The target is a SMI1/KNR4 family (SUKH-1) domain from Eubacteriales. The binder is a 67-residue minibinder built from helices, and each mutant is compared with the baseline, meaning the best design so far. Nothing here is measured: the structures are computed, and each call on binding reflects how a structure prediction model scores that variant's interface.

Target sequence: MWAKFDFNDPYEGEIIESINNIPIPVEYIDFMKKHNGGEGDTGKSWLLLYPFEELVEINEDYQEYLKDGFIIGSNGGGELFGINGDGKYFIVPDIVEEEYLTVIGNSIENLPEDINRYWSNQ
Starting binder sequence: RIRERLREIFREVVERGREIAPDEIRDYIEKLREIIRSGEVKSPREIREIESFISWLERQLEELERQ

The starting site on the target combines a greasy patch, a flexible stretch and a good deal of negative charge. W46 and L48 sit on strands, with D41 close by in sequence. The loop G76, G77 and G78 offers backbone and little side chain. Acidic residues E54, E79 and D94 are spread around the site, and Y50, Y62 and S74 add polar groups. The binder meets this surface with helix 1 and helix 3. From helix 1 come R3, L6, R7 and F10; from helix 3 come R45, R48, E49, S52, F53 and W56.

The binding call for F10N + F53V against the target is a loss, and a large one, in the model's prediction. In the baseline, binder F10 on helix 1 lies against target D41, K44, S45 and W46, while binder F53 on helix 3 also touches W46. The model finds no trustworthy placement for either new side chain. Both substitutions remove an aromatic ring next to a tryptophan, which probably hurts, but this mutant can't divide the blame. The baseline stays.

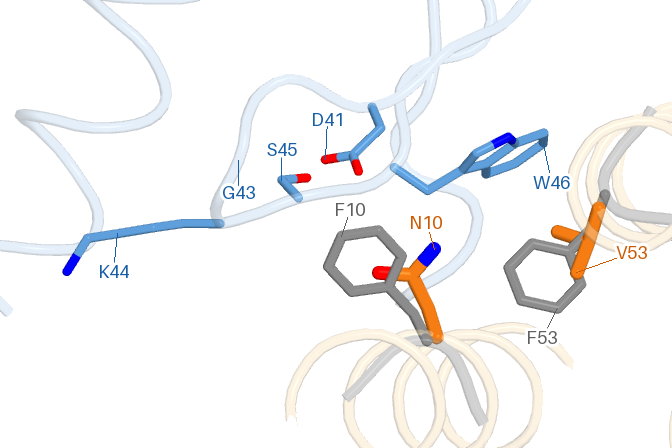
Close-up of F10N + F53V laid onto the earlier design's pose, with the old side chains gray, the new ones orange, and target residues D41, G43, K44, S45 and W46 blue. Throughout, dashed lines are the polar contacts of just the one model drawn; the text counts only contacts that most of the models share.

Given F10N alone, the variant is expected to fall short of the baseline in binding the target. The same phenylalanine contacts with D41, K44, S45 and W46 are at stake, and the asparagine has no reliable pose to replace them. Asparagine is smaller and polar, so it likely gives up much of the nonpolar contact with W46. The predicted drop is plain, though less severe than with F53V alongside. The baseline is unchanged.

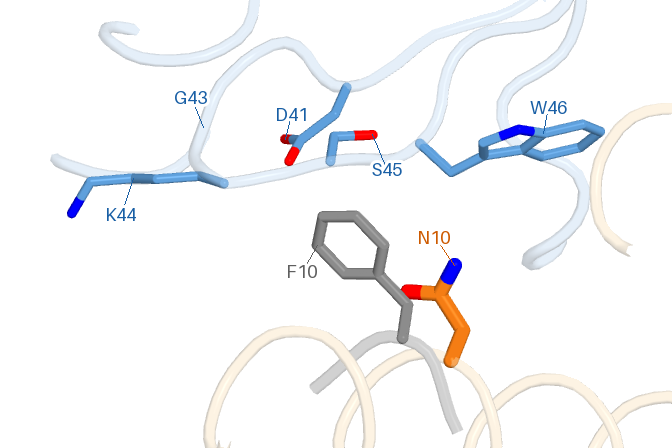
Close-up of F10N laid onto the earlier design's pose, near target residues D41, G43, K44, S45 and W46.

Swap in F10V + R48I and the binder ends up a much weaker binder, by prediction. F10 loses its ring again, this time to a small nonpolar side chain. R48, on helix 3, starts out in a salt bridge with target E54, and isoleucine has no charge with which to keep it. Neither replacement is placed with confidence. Both losses may matter, and the pair can't say which matters more. The baseline carries on as it was.

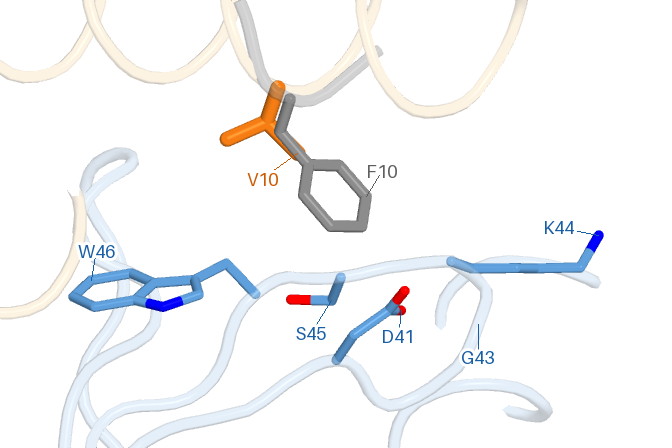
Close-up of F10V, from the F10V + R48I mutant, laid onto the earlier design's pose, near target residues D41, G43, K44, S45 and W46.

If L6F + R7K is tested, it should come out far behind the baseline. Binder L6 rests on target G76. Its neighbor R7 does more: it touches G77, hydrogen-bonds to that residue's backbone and forms a salt bridge with target E79. Lysine keeps the positive charge, and phenylalanine adds bulk beside the glycines, yet the model can't settle either one. With two changes made side by side, the cause stays open. Neither is kept.

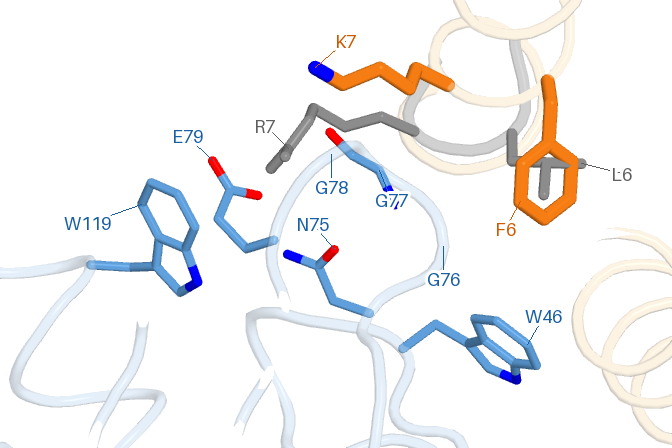
Close-up of L6F + R7K laid onto the earlier design's pose, near target residues W46, N75, G76, G77, G78, E79 and W119.

S52W + W56V, when placed in the baseline, unfavorably shifts predicted binding to the target, by a wide margin. Both positions are on helix 3. The small S52 sits against target W46 and L48, and W56 covers G40, D41 and W46. The mutant puts a large ring where a small side chain was and takes one away where it was in use. No dependable pose emerges for either residue. A mismatch in size is a fair inference, but the two effects aren't separated. The baseline holds.

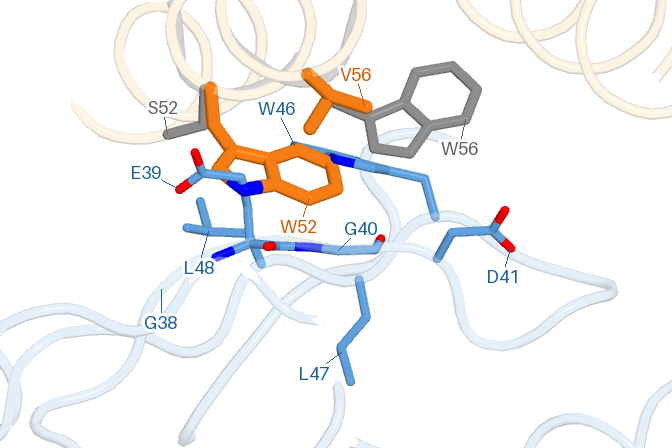
Close-up of S52W + W56V laid onto the earlier design's pose, near target residues G38, E39, G40, D41, W46, L47 and L48.

The binding call for R7Y + R59Q against the target is a predicted loss, again a large one. Tyrosine can't form the salt bridge that binder R7 makes with target E79. R59, on helix 3, has only marginal contact with target D6 in the baseline, and glutamine drops its charge too. The new side chains have no firm placement. Losing positive charge beside an acidic target is the likely problem, though the share owed to each position is unknown. Both arginines stay.

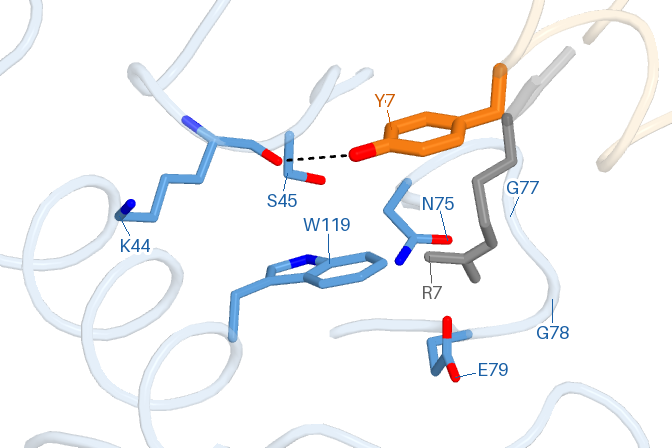
Close-up of R7Y, from the R7Y + R59Q mutant, near target residues K44, S45, N75, G77, G78, E79 and W119.

Given E8R, the variant is expected to fall short of the baseline in binding the target. Binder E8 is on helix 1 but has no lasting contact with the target, and the arginine isn't confidently placed. The substitution reverses a charge, yet the contacts don't explain the predicted drop. The baseline keeps its glutamate.

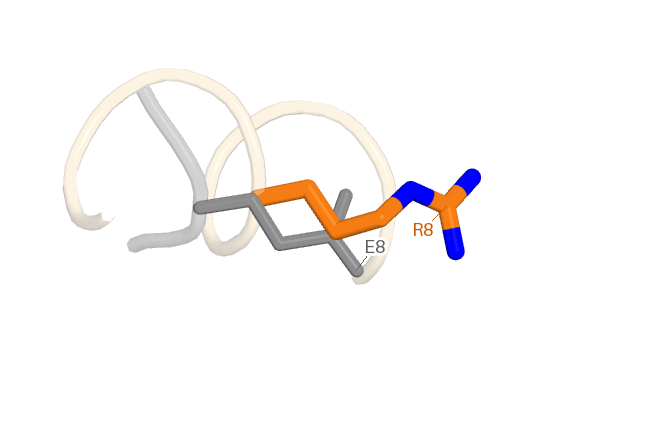
Close-up of E8R laid onto the earlier design's pose, with no target residue close enough to be drawn.

Swap in S52D and the binder ends up a weaker binder, in the model's estimate. Binder S52 lies against target W46 and L48, and the aspartate has no settled pose there. It brings a negative charge up to two nonpolar side chains, which is probably unwelcome. This single substitution suggests that position 52 is sensitive in its own right. Serine remains in the baseline.

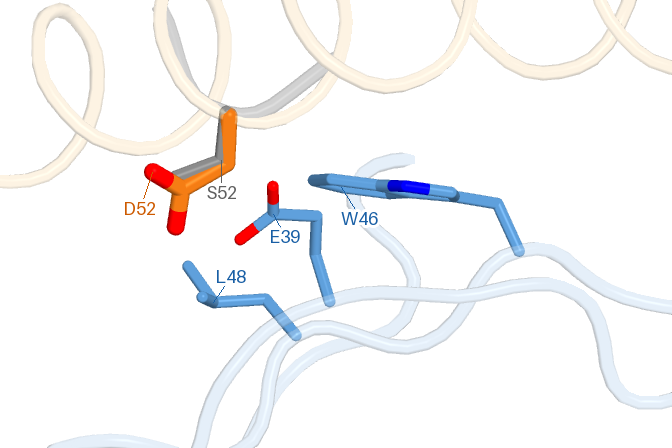
Close-up of S52D laid onto the earlier design's pose, near target residues E39, W46 and L48.

If E49L is tested, it should come out behind the baseline. Binder E49, on helix 3, touches target L48 and hydrogen-bonds to Y50 and S74. Leucine might suit L48, but its side chain can't hydrogen-bond, so the links to Y50 and S74 have no substitute. That is the likely cost, although the model offers no reliable pose to confirm it. The glutamate stays.

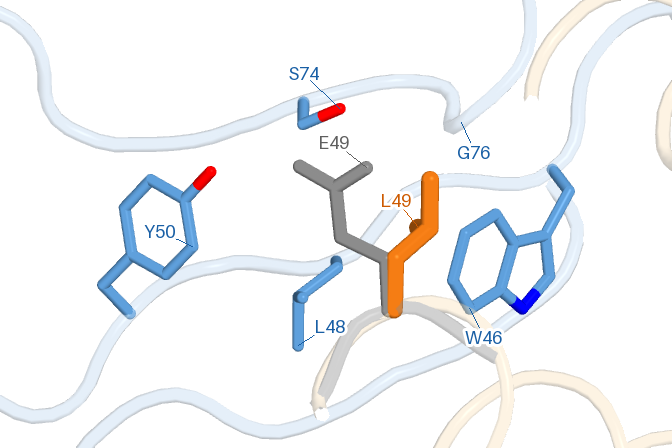
Close-up of E49L laid onto the earlier design's pose, near target residues W46, L48, Y50, S74 and G76.

F10L, when placed in the baseline, unfavorably shifts predicted binding to the target, and strongly. Leucine is nonpolar and fairly large, but it isn't aromatic, and no confident placement shows it taking over F10's contacts with target D41, K44, S45 and W46. Greasiness alone doesn't seem to be enough here; the ring itself appears to matter. F10 stays in the baseline.

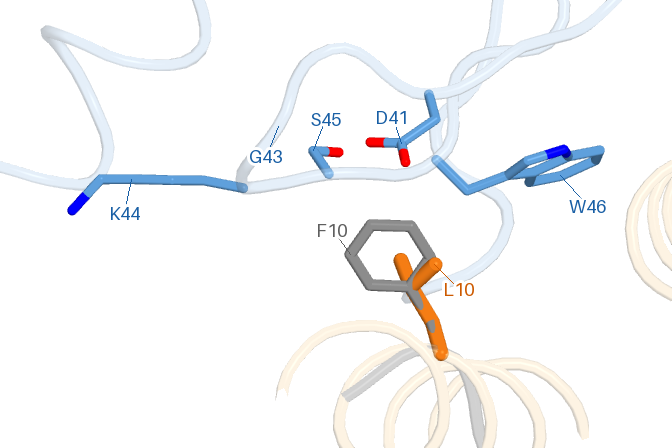
Close-up of F10L laid onto the earlier design's pose, near target residues D41, G43, K44, S45 and W46.

The binding call for R7A against the target is a predicted loss, of plain size. Alanine removes nearly the whole side chain, and with it the means to hydrogen-bond to the backbone of target G77 or pair with the charge on E79. The missing charge is the simplest inferred reason, though the mutant's own pose is uncertain. With nothing else changed, this result points to R7 itself. The baseline keeps it.

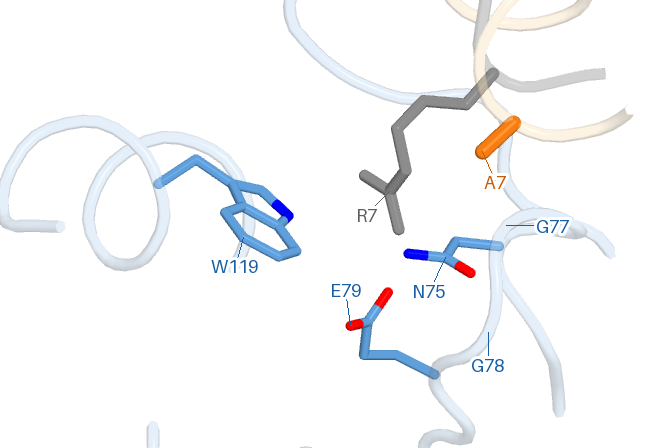
Close-up of R7A near target residues N75, G77, G78, E79 and W119.

Given F10N + A21S, the variant is expected to fall well short of the baseline in binding the target. F10N has already been predicted to weaken binding alone, and the same loss of aromatic contact probably applies. Binder A21 sits in a loop without lasting target contact, so the contacts give no account of what serine adds or costs. Neither new residue is placed reliably, and neither is kept.

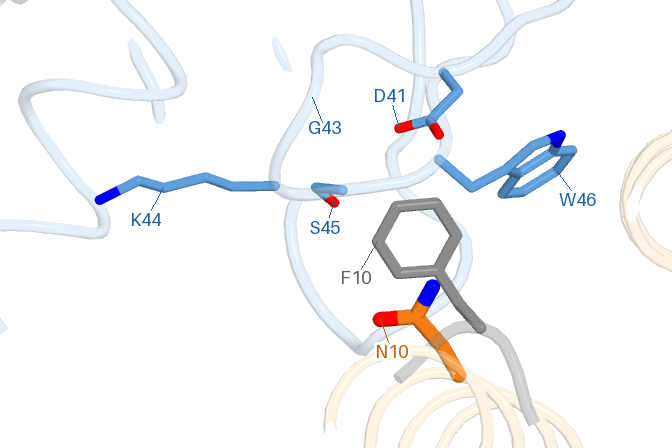
Close-up of F10N, from the F10N + A21S mutant, near target residues D41, G43, K44, S45 and W46.

Swap in R3T and the binder ends up a weaker binder, as modelled. Binder R3, near the start of helix 1, touches target G77, G78 and D94 and forms a salt bridge with D94. Threonine is shorter and uncharged, so that salt bridge can't survive, which may account for the drop. The threonine's pose is too uncertain to say more. The baseline keeps R3.

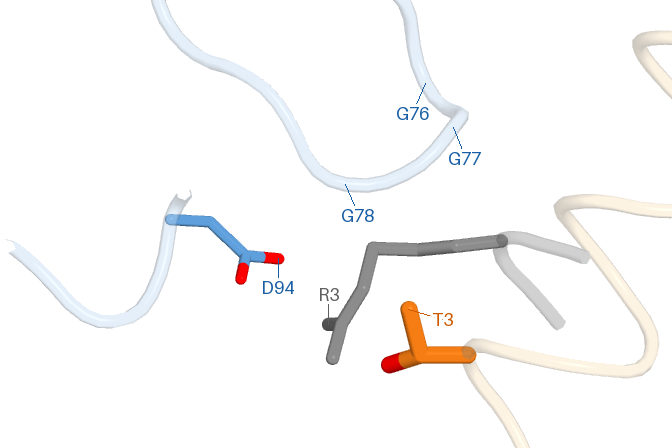
Close-up of R3T near target residues G76, G77, G78 and D94.

If W56L is tested, it should come out far behind the baseline. Binder W56 spans target G40, D41 and W46 from helix 3. Leucine is nonpolar but smaller and has no ring, and the model doesn't place it with confidence. The loss of broad aromatic contact is the likely reason, and here no second substitution clouds the result. W56 stays.

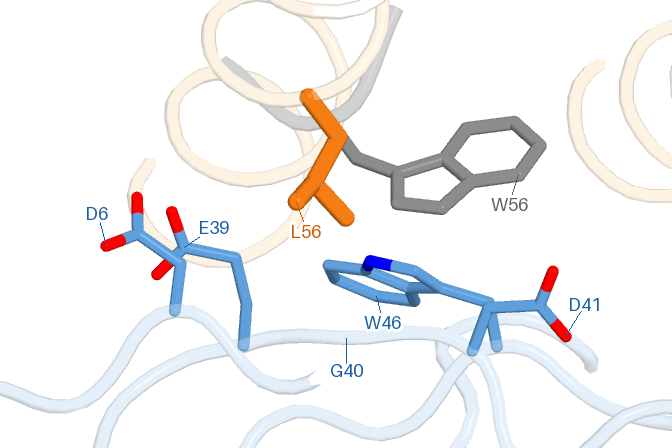
Close-up of W56L laid onto the earlier design's pose, near target residues D6, E39, G40, D41 and W46.

E15Q, when placed in the baseline, favorably shifts predicted binding to the target, and by a large margin. Binder E15, on helix 1, has no lasting contact beforehand; Q15 hydrogen-bonds to the backbone of target W119, a helix residue. The whole pose shifts as well. R3 now reaches I95 and L6 reaches G77 and G78, while R7's contact with G77, R48's salt bridge with E54 and S52's contact with W46 disappear. The new hydrogen bond plausibly helps, but the shift prevents a clean accounting. E15Q is carried forward into the new baseline.

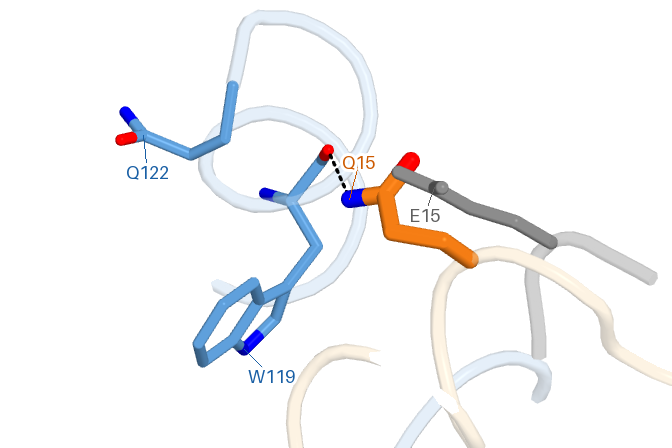
Close-up of E15Q, with the old binder laid onto the new pose, near target residues W119 and Q122.

The binding call for R3V + E49D against the target is a predicted gain, of plain size. In the baseline, binder R3 touches target D94 and I95 and has a salt bridge with D94; V3 keeps the touch but not the salt bridge. D49 holds E49's hydrogen bonds to Y50 and S74, gives up its contact with L48 and Y50, and sits near the like-charged D94. Elsewhere, R7 trades a salt bridge with D94 for one with E79, gains a backbone-to-backbone hydrogen bond with G77 and touches P93. L6 loses G78, and V14 loses S45. Valine's nonpolar match to I95 may help, but the two substitutions aren't separated. Both are carried forward with E15Q.

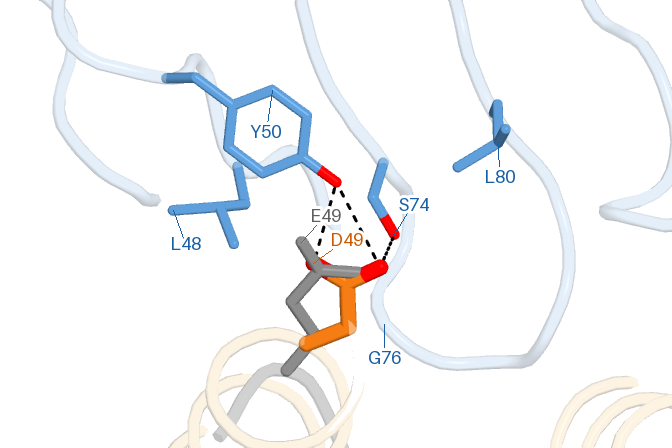
Close-up of E49D, from the R3V + E49D mutant, near target residues L48, Y50, S74, G76 and L80.

Given V14I, the variant is expected to fall far short of the baseline in binding the target. Binder V14, on helix 1, rests against target W119. The slightly larger I14 instead meets D41, K44, S45 and W46, and the pose shifts. R7 regains side-chain contact with G77, but V3 loses both D94 and I95. Extra bulk may be what disturbs the fit. The baseline keeps valine.

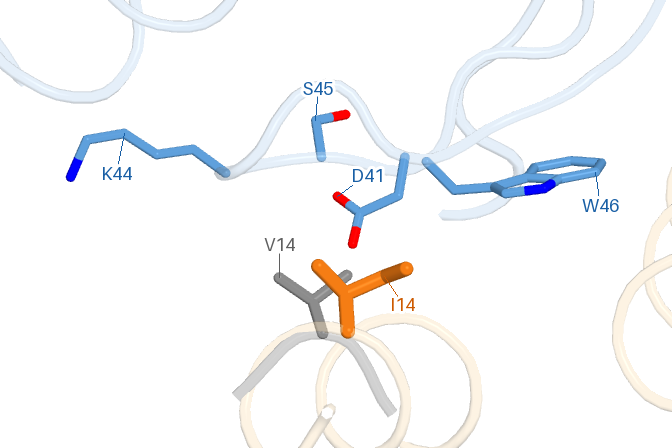
Close-up of V14I, with the old binder laid onto the new pose, near target residues D41, K44, S45 and W46.

Swap in F53W and the binder ends up a much weaker binder, by prediction. Binder F53 lies on target G76 and G77; W53 keeps both and adds W46. Even so, R7 loses its backbone-to-backbone hydrogen bond with G77, and S52 loses its backbone hydrogen bond to W46. The larger ring may crowd its surroundings, so more contact at one position doesn't mean a better interface. F53 stays.

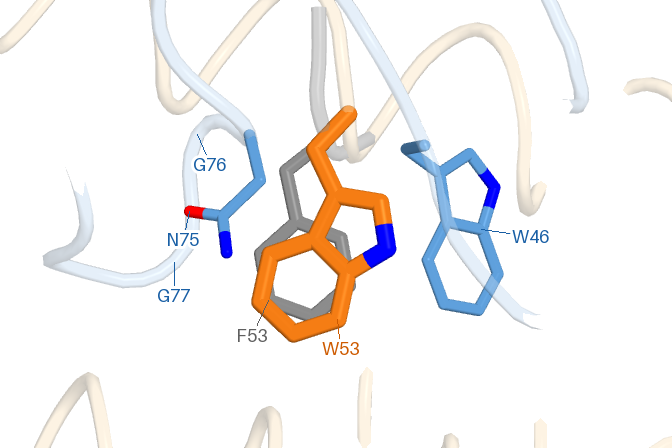
Close-up of F53W near target residues W46, N75, G76 and G77.

If F10N is tested in this newer baseline, it should come out far behind it. Binder F10 now lies against target W46, N75, G77 and W119, and N10 only grazes the first three. V14 moves onto K44, S45 and W46, while V3 loses D94 and I95 and R7 loses G78. A small polar side chain is again a likely poor stand-in for an aromatic one that touches two tryptophans. The baseline keeps F10.

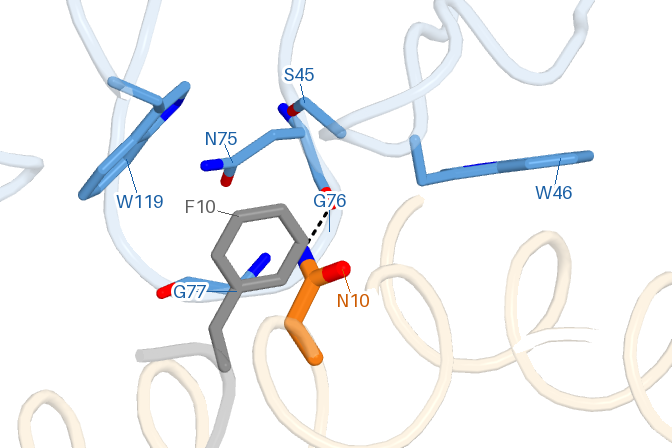
Close-up of F10N near target residues S45, W46, N75, G76, G77 and W119.

The overall best is therefore the starting design with R3V + E15Q + E49D, predicted to bind far better than the start.

Final binder sequence: RIVERLREIFREVVQRGREIAPDEIRDYIEKLREIIRSGEVKSPREIRDIESFISWLERQLEELERQ

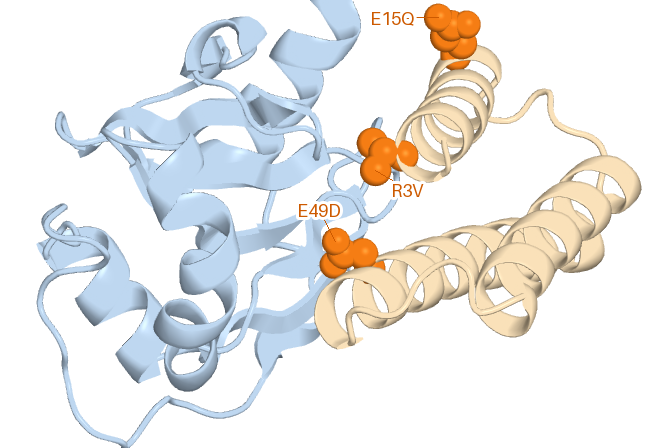
The whole final complex, with the target pale blue, the binder pale orange, and the side chains that differ from the start shown as orange spheres.

What the predictions favor for this target is a binder with aromatic side chains at a few key places. Position 10 wants phenylalanine: asparagine alone and leucine alone both lose, and valine loses in a pair. Position 56 wants tryptophan, since leucine alone loses heavily. Position 53 favors phenylalanine over the larger tryptophan; valine there was tried only beside F10N.

Around the acidic residues, arginine is favored at position 7, where alanine alone loses; lysine and tyrosine lose too, but only in pairs. In the final model R7 pairs with target E79, R48 with E54, R59 with D6 and E39, and R45 with D94. Charge isn't a fixed rule, though: at position 3, threonine loses in the first pose, while valine is part of a gain in the later one.

Polar positions need the right partner. Glutamine at 15 is favored, plausibly for reaching the backbone of W119. At 49, an acidic side chain that can hydrogen-bond to Y50 and S74 looks better than leucine, though aspartate's own share is unproven. Position 52 favors a small, uncharged serine over aspartate, and position 14 favors valine over isoleucine. The things to avoid are stripping rings from 10 or 56, removing the charge at 7, and adding bulk at 14 or 53 on the assumption that more contact must improve the predicted binding.